Substitutions in a nanobody against a phage tail assembly chaperone

The target was a phage tail assembly chaperone from Microvirga.

Target sequence, possibly a single domain: MPRFYDTCAGPIGGLYLPPVAWDVLQRETIQTLAELVDLADRLEQFDGMEPRMAEVIREALVRVAPPEEPTVGEMLLGPWCA

Starting nanobody, numbered sequentially along the chain: EVQLVESGGGVVQPGGSLRLSCAASGFISRILGMYWYRQAAGIERELIASIFGKSITKYVDSVKGRFTISRDNSENTMYLQMNSLRAEDTGLYYCTAVEIDPESSELNKTEYWGQGTLVTVSS

The two are predicted to dock like this:
């Protein structure tokens, strides 16, 4: 079973993303949630950003954004990406 | 204190169009997303349209293709263009905005809600 759906905490607080996604964001110097939100509709333009990974990032953002509290289990602190 | 103010509601015939507006009365430092909720008589309020950031939109199936959410360049006003309106679209429409603190190490959200604008679709 591929592990590309495994997620971890990273430099942008409140998000849990696959390690590969964190690597692309770091390489592109996307360091804040505000920056990521501004770029969310054009993530596929970055080298190494597969369309499926871009959708994973967008779904993570959409999941944490609404007024109601996100699912608590996903908000518990997990390990940082190793 | 920031307040959201909806406008543009009213009475319209089936098949008609309305454009709702939502404006903030003050400064919001960083908007994560803005949302339209609808509440028909006797049912719970439902999220019908969302805009995350500048352009990532989602809609509930019952409004897809008929409603369009957008934000202006200033990011302090949001719109809901409602076309091909149906009787079941009748209800009270609320806008919301979610603010984040970009300086916090945690995802801390502040919610803003409007008081609602009434849309009545009746022949």
């Amino acid at each position: 079973m591929p592990r590309f759906y495994d997620t971890c905490a990273g430099p942008i607080g409140g998000l849990y993303l696959p390690p590969v996604a964190w690597d692309v964001l770091q390489r592109e110097t996307i360091q804040t949630l505000a920056e990521l939100v501004d770029l969310a509709d054009r993530l596929e333009q970055f080298d190494g950003m597969e369309p499926r990974m871009a959708e994973v990032i967008r779904e993570a953002l959409v999941r944490v954004a609404p007024p109601e509290e996100p699912t608590v289990g996903e908000m518990l602190l997990g390990p940082w990406c190793a | 204190e920031v307040q959201l103010v909806e406008s543009g509601g009213g009475v319209v015939q089936p098949g008609g169009s309305l454009r709702l507006s939502c404006a903030a009365s003050g400064f919001i430092s960083r908007i994560l997303g803005m949302y339209w909720y609808r509440q028909a008589a006797g049912i719970e309020r439902e999220l019908i349209a969302s805009i995350f950031g500048k352009s990532i939109t989602k809609y509930v199936d019952s409004v897809k293709g008929r409603f369009t959410i957008s934000r202006d360049n200033s990011e302090n006003t949001m719109y809901l263009q409602m076309n091909s309106l149906r009787a079941e679209d009748t209800g009270l429409y609320y806008c919301t905005a979610v603010e984040i603190d970009p300086e916090s190490s945690e995802l801390n959200k502040t919610e803003y809600w409007g008081q609602g604008t009434l849309v009545t679709v009746s022949s």

All structures and binding effects described here were predicted by computation, and none was measured.

The first mutant combined Arg30→His in the nanobody's CDR1 with Phe52→Ile in CDR2, and it ranked higher than the start. Arg30 had formed a salt bridge with target Asp38 and a hydrogen bond to the backbone of target Ala34, whereas histidine only grazed Ala34. Phe52 had rested against target Val37, Leu61 and Ala65, and the smaller isoleucine met Val62 and Ala65. These contacts did not readily explain the gain, and neither substitution was tested alone. Both were kept, making this the working design.

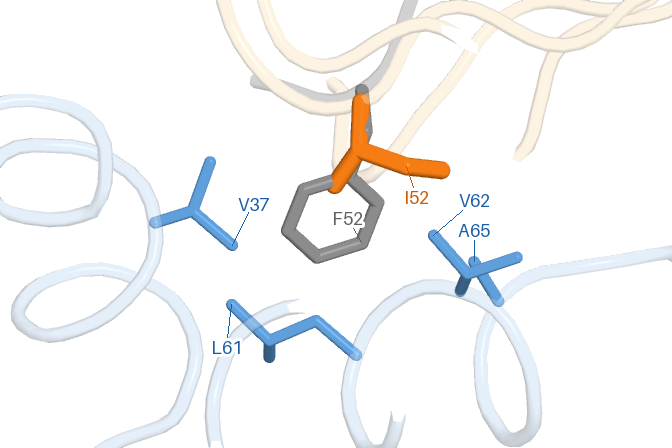
Phe52→Ile, with the old side chain in gray, the new one in orange, and target Val37, Leu61, Val62 and Ala65 in blue. Each close-up shows one of several predicted models, with close polar atoms joined by dashes; some don't hold up in repeat predictions, and the text doesn't count them.

Ser104→Ile in CDR3 left the ranking about the same. Serine and isoleucine alike only brushed target Thr32, so the added hydrophobic bulk apparently found no surface to cover. Ser104 was retained.

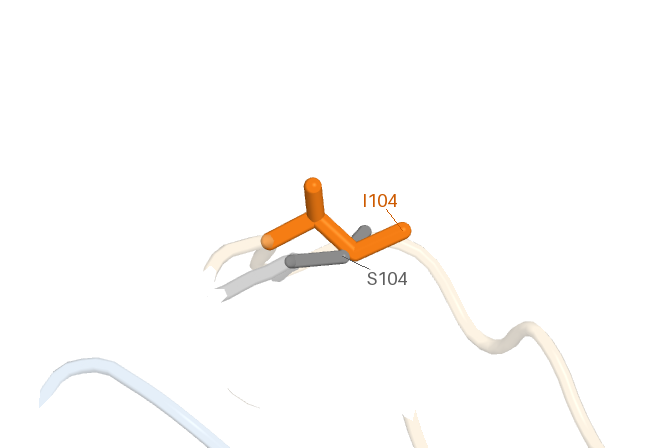
Ser104→Ile, with no target residue near enough to be drawn.

Tyr35→Trp in CDR1 was predicted to make little difference to binding. Tryptophan lay against target Ala65, Pro66 and Pro67 as tyrosine had, but lacked its hydrogen bond to the Ala65 backbone. Meanwhile, binder Leu32 gained contact with target Leu33 and Val37, perhaps offsetting that loss. Aromatic rings pack well against proline, which may be why either residue served. The working design kept Tyr35.

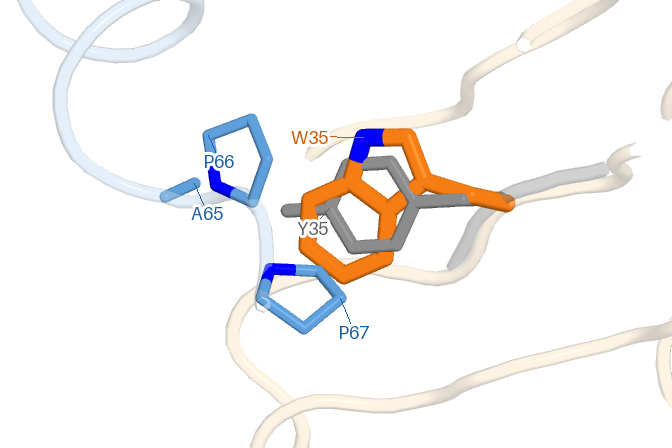
Tyr35→Trp beside target Ala65, Pro66 and Pro67.

Pro102→Leu together with Lys109→Arg, both in CDR3, was predicted to destabilize the complex. Proline had lightly touched target Thr32 and Ala34, while leucine made no lasting contact. Lys109 had hydrogen-bonded to the backbone of target Val64 and Pro66; arginine instead bonded to and leaned on Ala65. Binder Glu111 also lost its hydrogen bond to the backbone of target Glu68. Disturbing these bonds was a plausible cause, although the substitutions could not be judged separately. Neither was adopted.

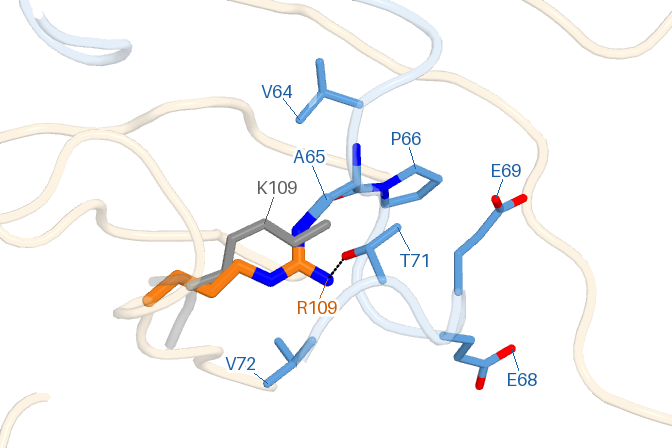
Lys109→Arg near target Val64, Ala65, Pro66 and Glu68.

A mutant pairing Tyr35→Lys in CDR1 with Thr96→Asn in CDR3 ranked lower. Tyr35 had covered the target loop from Ala65 to Pro67, with Thr96 at the fringe of Pro67. The mutant could not be placed on the target with confidence, so its contacts were unknown. Loss of the aromatic ring was a possible reason, but the asparagine could also have contributed. Both were set aside.

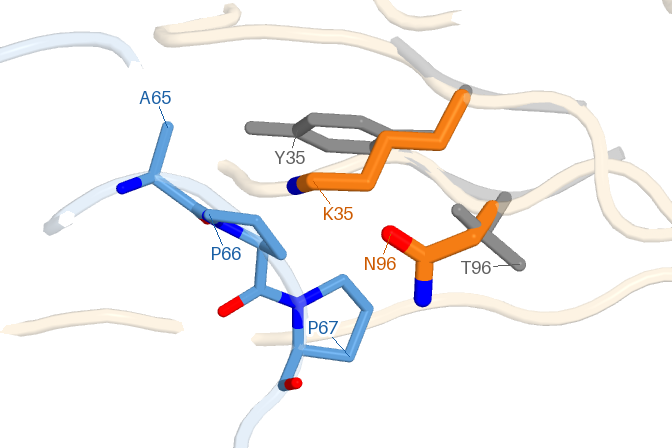
Tyr35→Lys and Thr96→Asn, laid onto the earlier design's pose, with target Ala65, Pro66 and Pro67.

Leu107→Ser in CDR3 was inferior by the score. Leucine had made a hydrophobic contact with target Val64, which serine exchanged for a hydrogen bond to the backbone of target Gly13. A polar group must give up bonds to water to form such a link, and in this design the trade apparently did not repay the lost packing. Leu107 stayed.

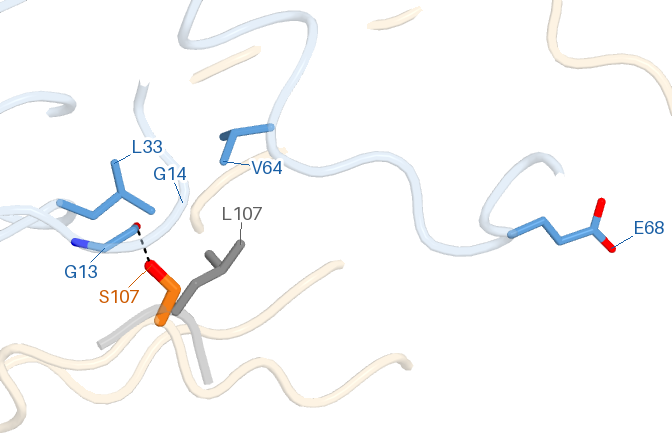
Leu107→Ser among target Gly13, Gly14, Leu33, Val64 and Glu68.

Combining Ser104→Ile with Leu107→Thr was predicted to diminish binding. Neither new CDR3 side chain held a steady contact, so the packing of position 107 against target Val64 disappeared. Binder Tyr35, Lys109 and Glu111 also lost hydrogen bonds to the target backbone, although binder Arg45 gained a salt bridge with target Glu68. Because Ser104→Ile alone had been neutral, the threonine was the likelier cause. The working design was unchanged.

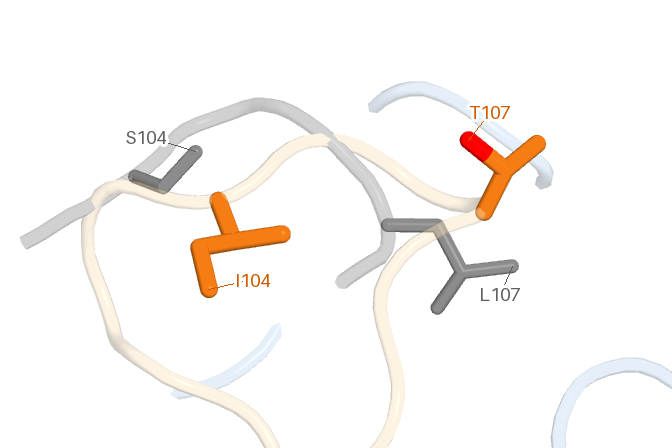
Leu107→Thr and Ser104→Ile, with the old binder laid onto the new pose and no target residue close enough to draw.

With Gly53→Met in CDR2, the nanobody ranked lower. Glycine had scarcely reached target Val37, whereas methionine pressed against Val37, Ala40 and Leu61. The added hydrophobic contact did not explain the result. Glycine permits backbone shapes that other residues find costly, so the loop may have needed that freedom, or the site may have been crowded. Gly53 was kept.

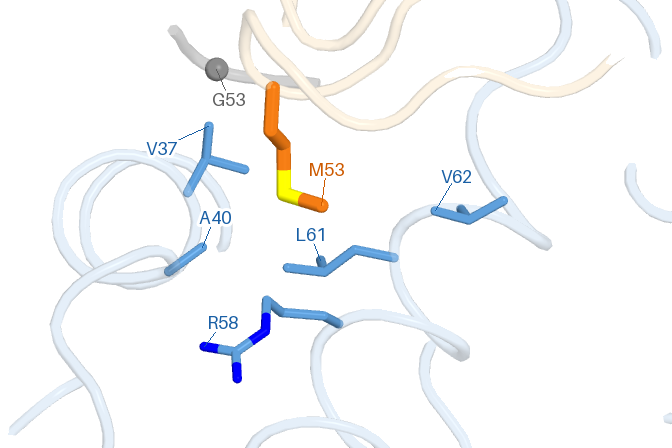
Gly53→Met facing target Val37, Ala40, Arg58, Leu61 and Val62.

Leu32→Tyr in CDR1 was predicted to stabilize the complex. In the working design, leucine had rested on target Ala65. Tyrosine spread across Leu33, Val37, Leu61 and Val64 on the target's helices and hydrogen-bonded to the Leu61 backbone. A broad ring with a polar tip probably suited this hydrophobic patch and its accessible backbone. The surroundings shifted too: framework Tyr37 of the binder bonded to the backbone of target Pro67 and binder Arg45 paired with target Glu68, while binder Tyr35 and Lys109 lost backbone bonds to target Ala65 and Val64, respectively. Tyr32 entered the working design.

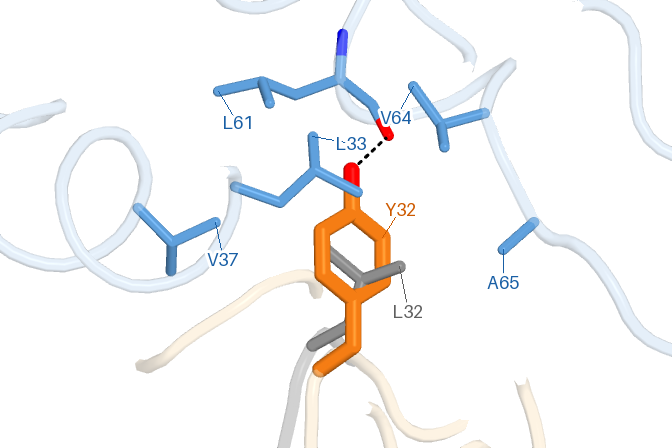
Leu32→Tyr with target Leu33, Val37, Leu61, Val64 and Ala65.

Pro102→Tyr in CDR3 ranked about level with the new working design. A backbone hydrogen bond between Pro102 and target Thr32 gave way to packing against target Leu33 and Ala34. Elsewhere, target Leu61 lost its packing with binder Tyr32 and Ile52 but met binder Ile56. Contact seemed to have been redistributed without net benefit, and proline was retained.

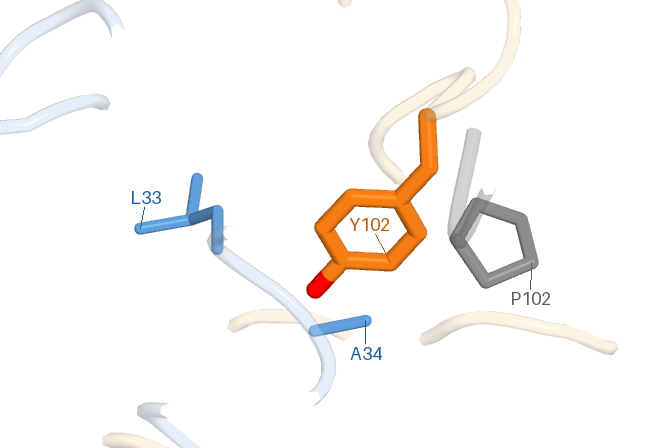
Pro102→Tyr next to target Leu33 and Ala34.

The mutant carrying Tyr32→Arg in CDR1 and Ile56→Leu in CDR2 was inferior by the score. Arginine still lay against target Leu33 and Val64 and bonded to the backbone of Val64 and Ala65, but it gave up Val37 and Leu61. Binder position 56 moved from target Ala40 and Arg58 to Arg58, Leu61 and Val62. Placing a charge on a hydrophobic patch may have been costly, though the leucine's share was unknown. Neither substitution was carried forward.

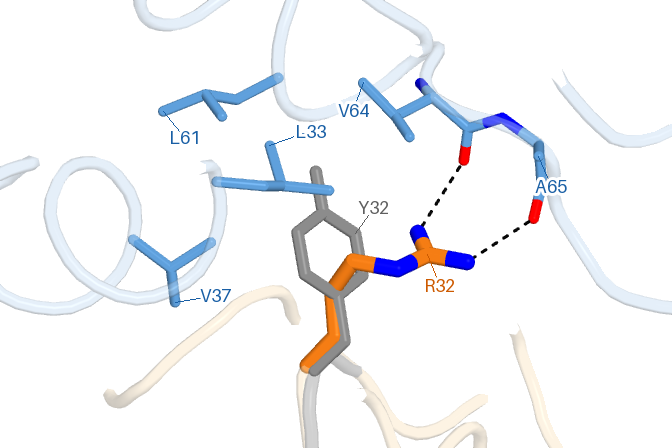
Tyr32→Arg alongside target Leu33, Val37, Leu61, Val64 and Ala65.

Leu107→Asn in CDR3 had no clear effect on predicted binding. Leucine by then touched target Val64, Ala65 and Thr71, and asparagine replaced that packing with a hydrogen bond to the backbone of target Gly13. Serine had made a similar exchange and ranked lower, a difference the contacts did not explain. Asparagine's larger size or the arrival of binder Tyr32 may have mattered. Leucine remained, although a hydrophobic residue did not appear essential here.

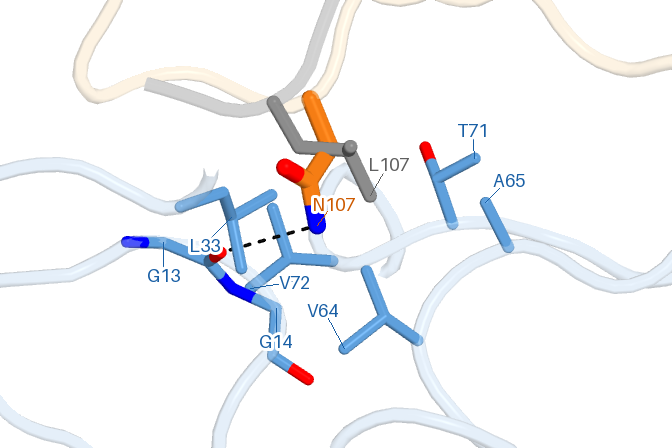
Leu107→Asn amid target Gly13, Gly14, Val64, Ala65 and Thr71.

Ser55→Asp in CDR2 was roughly equivalent by the score. Serine had only skimmed target Asp41, and aspartate made no stable contact, while binder Ile56 came away from target Ala40. Like charges might have repelled, but the position was probably too peripheral for that to count. The substitution was not kept.

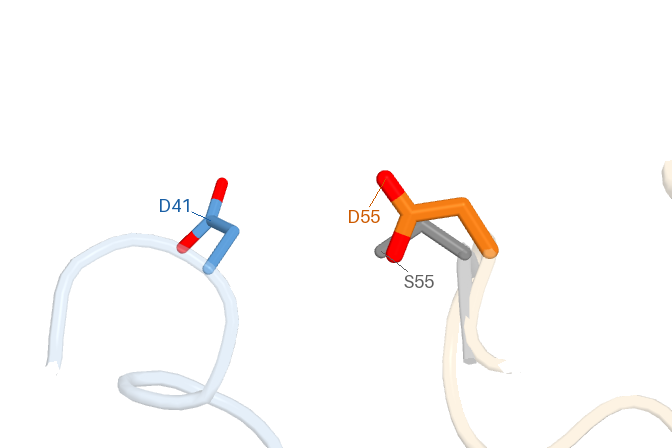
Ser55→Asp near target Asp41.

After Glu103→Leu in CDR3, the ranking hardly moved. Both side chains made only glancing contact with target Thr32, suggesting that neither charge nor hydrophobicity mattered much at this edge of the interface. Glu103 stayed in place.

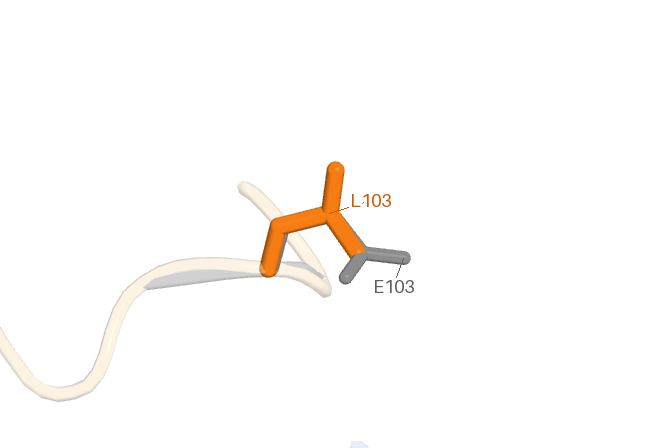
Glu103→Leu, with no target residue within drawing distance.

Tyr32→Met in CDR1 was predicted to diminish binding. Methionine reached target Leu33, Val37 and Ala65, but lost the packing against Leu61 and Val64 and the hydrogen bond to the Leu61 backbone. Binder Tyr35 regained its hold on target Ala65, while binder Ile52 and Leu107 lost hydrophobic contacts. With both leucine and methionine ranking below tyrosine, hydrophobicity alone seemed insufficient; the ring, the hydroxyl or both probably mattered. Tyr32 was retained.

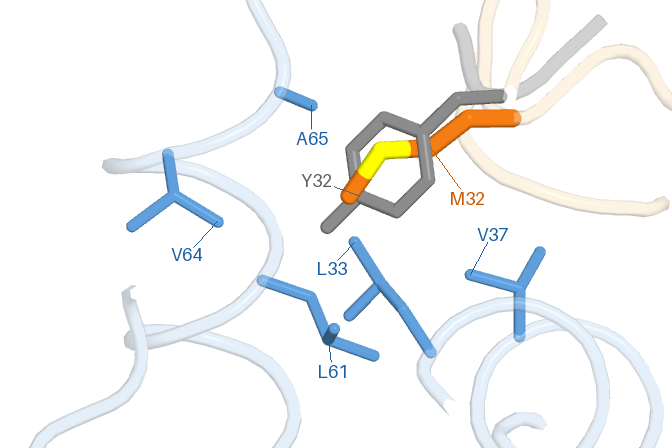
Tyr32→Met against target Leu33, Val37, Leu61, Val64 and Ala65.

Tyr35→Arg in CDR1 ranked far lower than the working design. Arginine formed a hydrogen bond to the backbone of target Val62 but abandoned Pro66 and Pro67, where the tyrosine ring had lain. Binder Tyr37, Val98 and Lys109 lost interactions with those same prolines. Since tryptophan had been tolerated and the lysine-containing mutant had not, an aromatic face here probably helped seat this target loop. Tyr35 was kept.

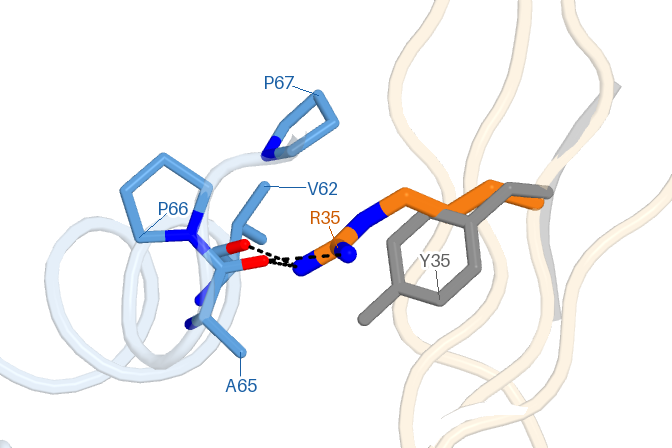
Tyr35→Arg with target Val62, Ala65, Pro66 and Pro67.

Lys58→Ala in CDR2 was predicted to boost binding. Lysine had formed a salt bridge with target Glu59 in the starting complex, but in the working design it simply leaned on target Val62. Alanine preserved that contact, perhaps sparing the cost of confining a long, charged side chain beside a hydrophobic one. Binder Tyr37 also moved its backbone hydrogen bond from target Pro67 to Glu68 and settled against that residue, while binder Leu107 left target Ala65. Ala58 was adopted.

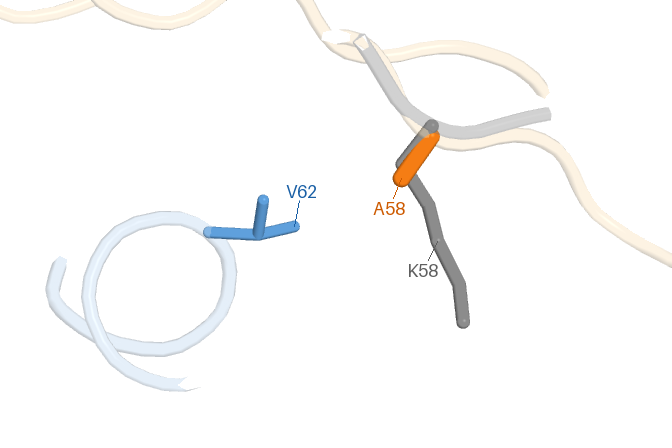
Lys58→Ala beside target Val62.

The best design overall carried Arg30→His, Leu32→Tyr, Phe52→Ile and Lys58→Ala. It ranked far higher than the start, and its interface was predicted with moderate confidence.

Final nanobody sequence: EVQLVESGGGVVQPGGSLRLSCAASGFISHIYGMYWYRQAAGIERELIASIIGKSITAYVDSVKGRFTISRDNSENTMYLQMNSLRAEDTGLYYCTAVEIDPESSELNKTEYWGQGTLVTVSS

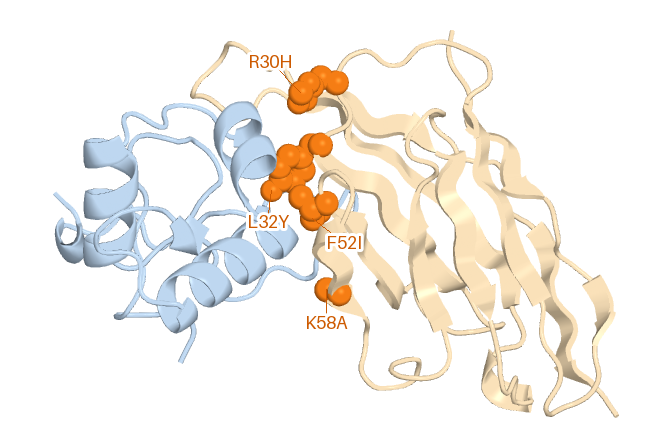
The whole final complex, with the target in pale blue, the binder in pale orange and the side chains that differ from the start as orange spheres.

Against this target, the predictions favored a binder built around aromatic residues in CDR1. Position 32 did best with tyrosine, which covered target Leu33, Val37, Leu61 and Val64 and bonded to the backbone there. Position 35 suited tyrosine or tryptophan, lying against target Pro66 and Pro67. Around them, binder Val98 and Trp113 enclosed target Pro67, binder Tyr37 and Lys109 bonded to the loop's backbone, and binder Arg45 paired with target Glu68, although none of these was varied alone. In CDR2, the predictions favored glycine at 53 and alanine at 58, the latter against target Val62, while Ile52 was supported only jointly with His30. Position 107 accepted leucine or asparagine, and the single substitutions at 55 and 102 to 104 offered little.

The predictions weighed most heavily against arginine at binder position 35. They also disfavored leucine or methionine at 32, methionine at 53, and serine or probably threonine at 107. An added hydrogen bond or extra packing did not by itself lift a design, and the favored binder kept an aromatic ring on both the target's helical patch and its proline loop.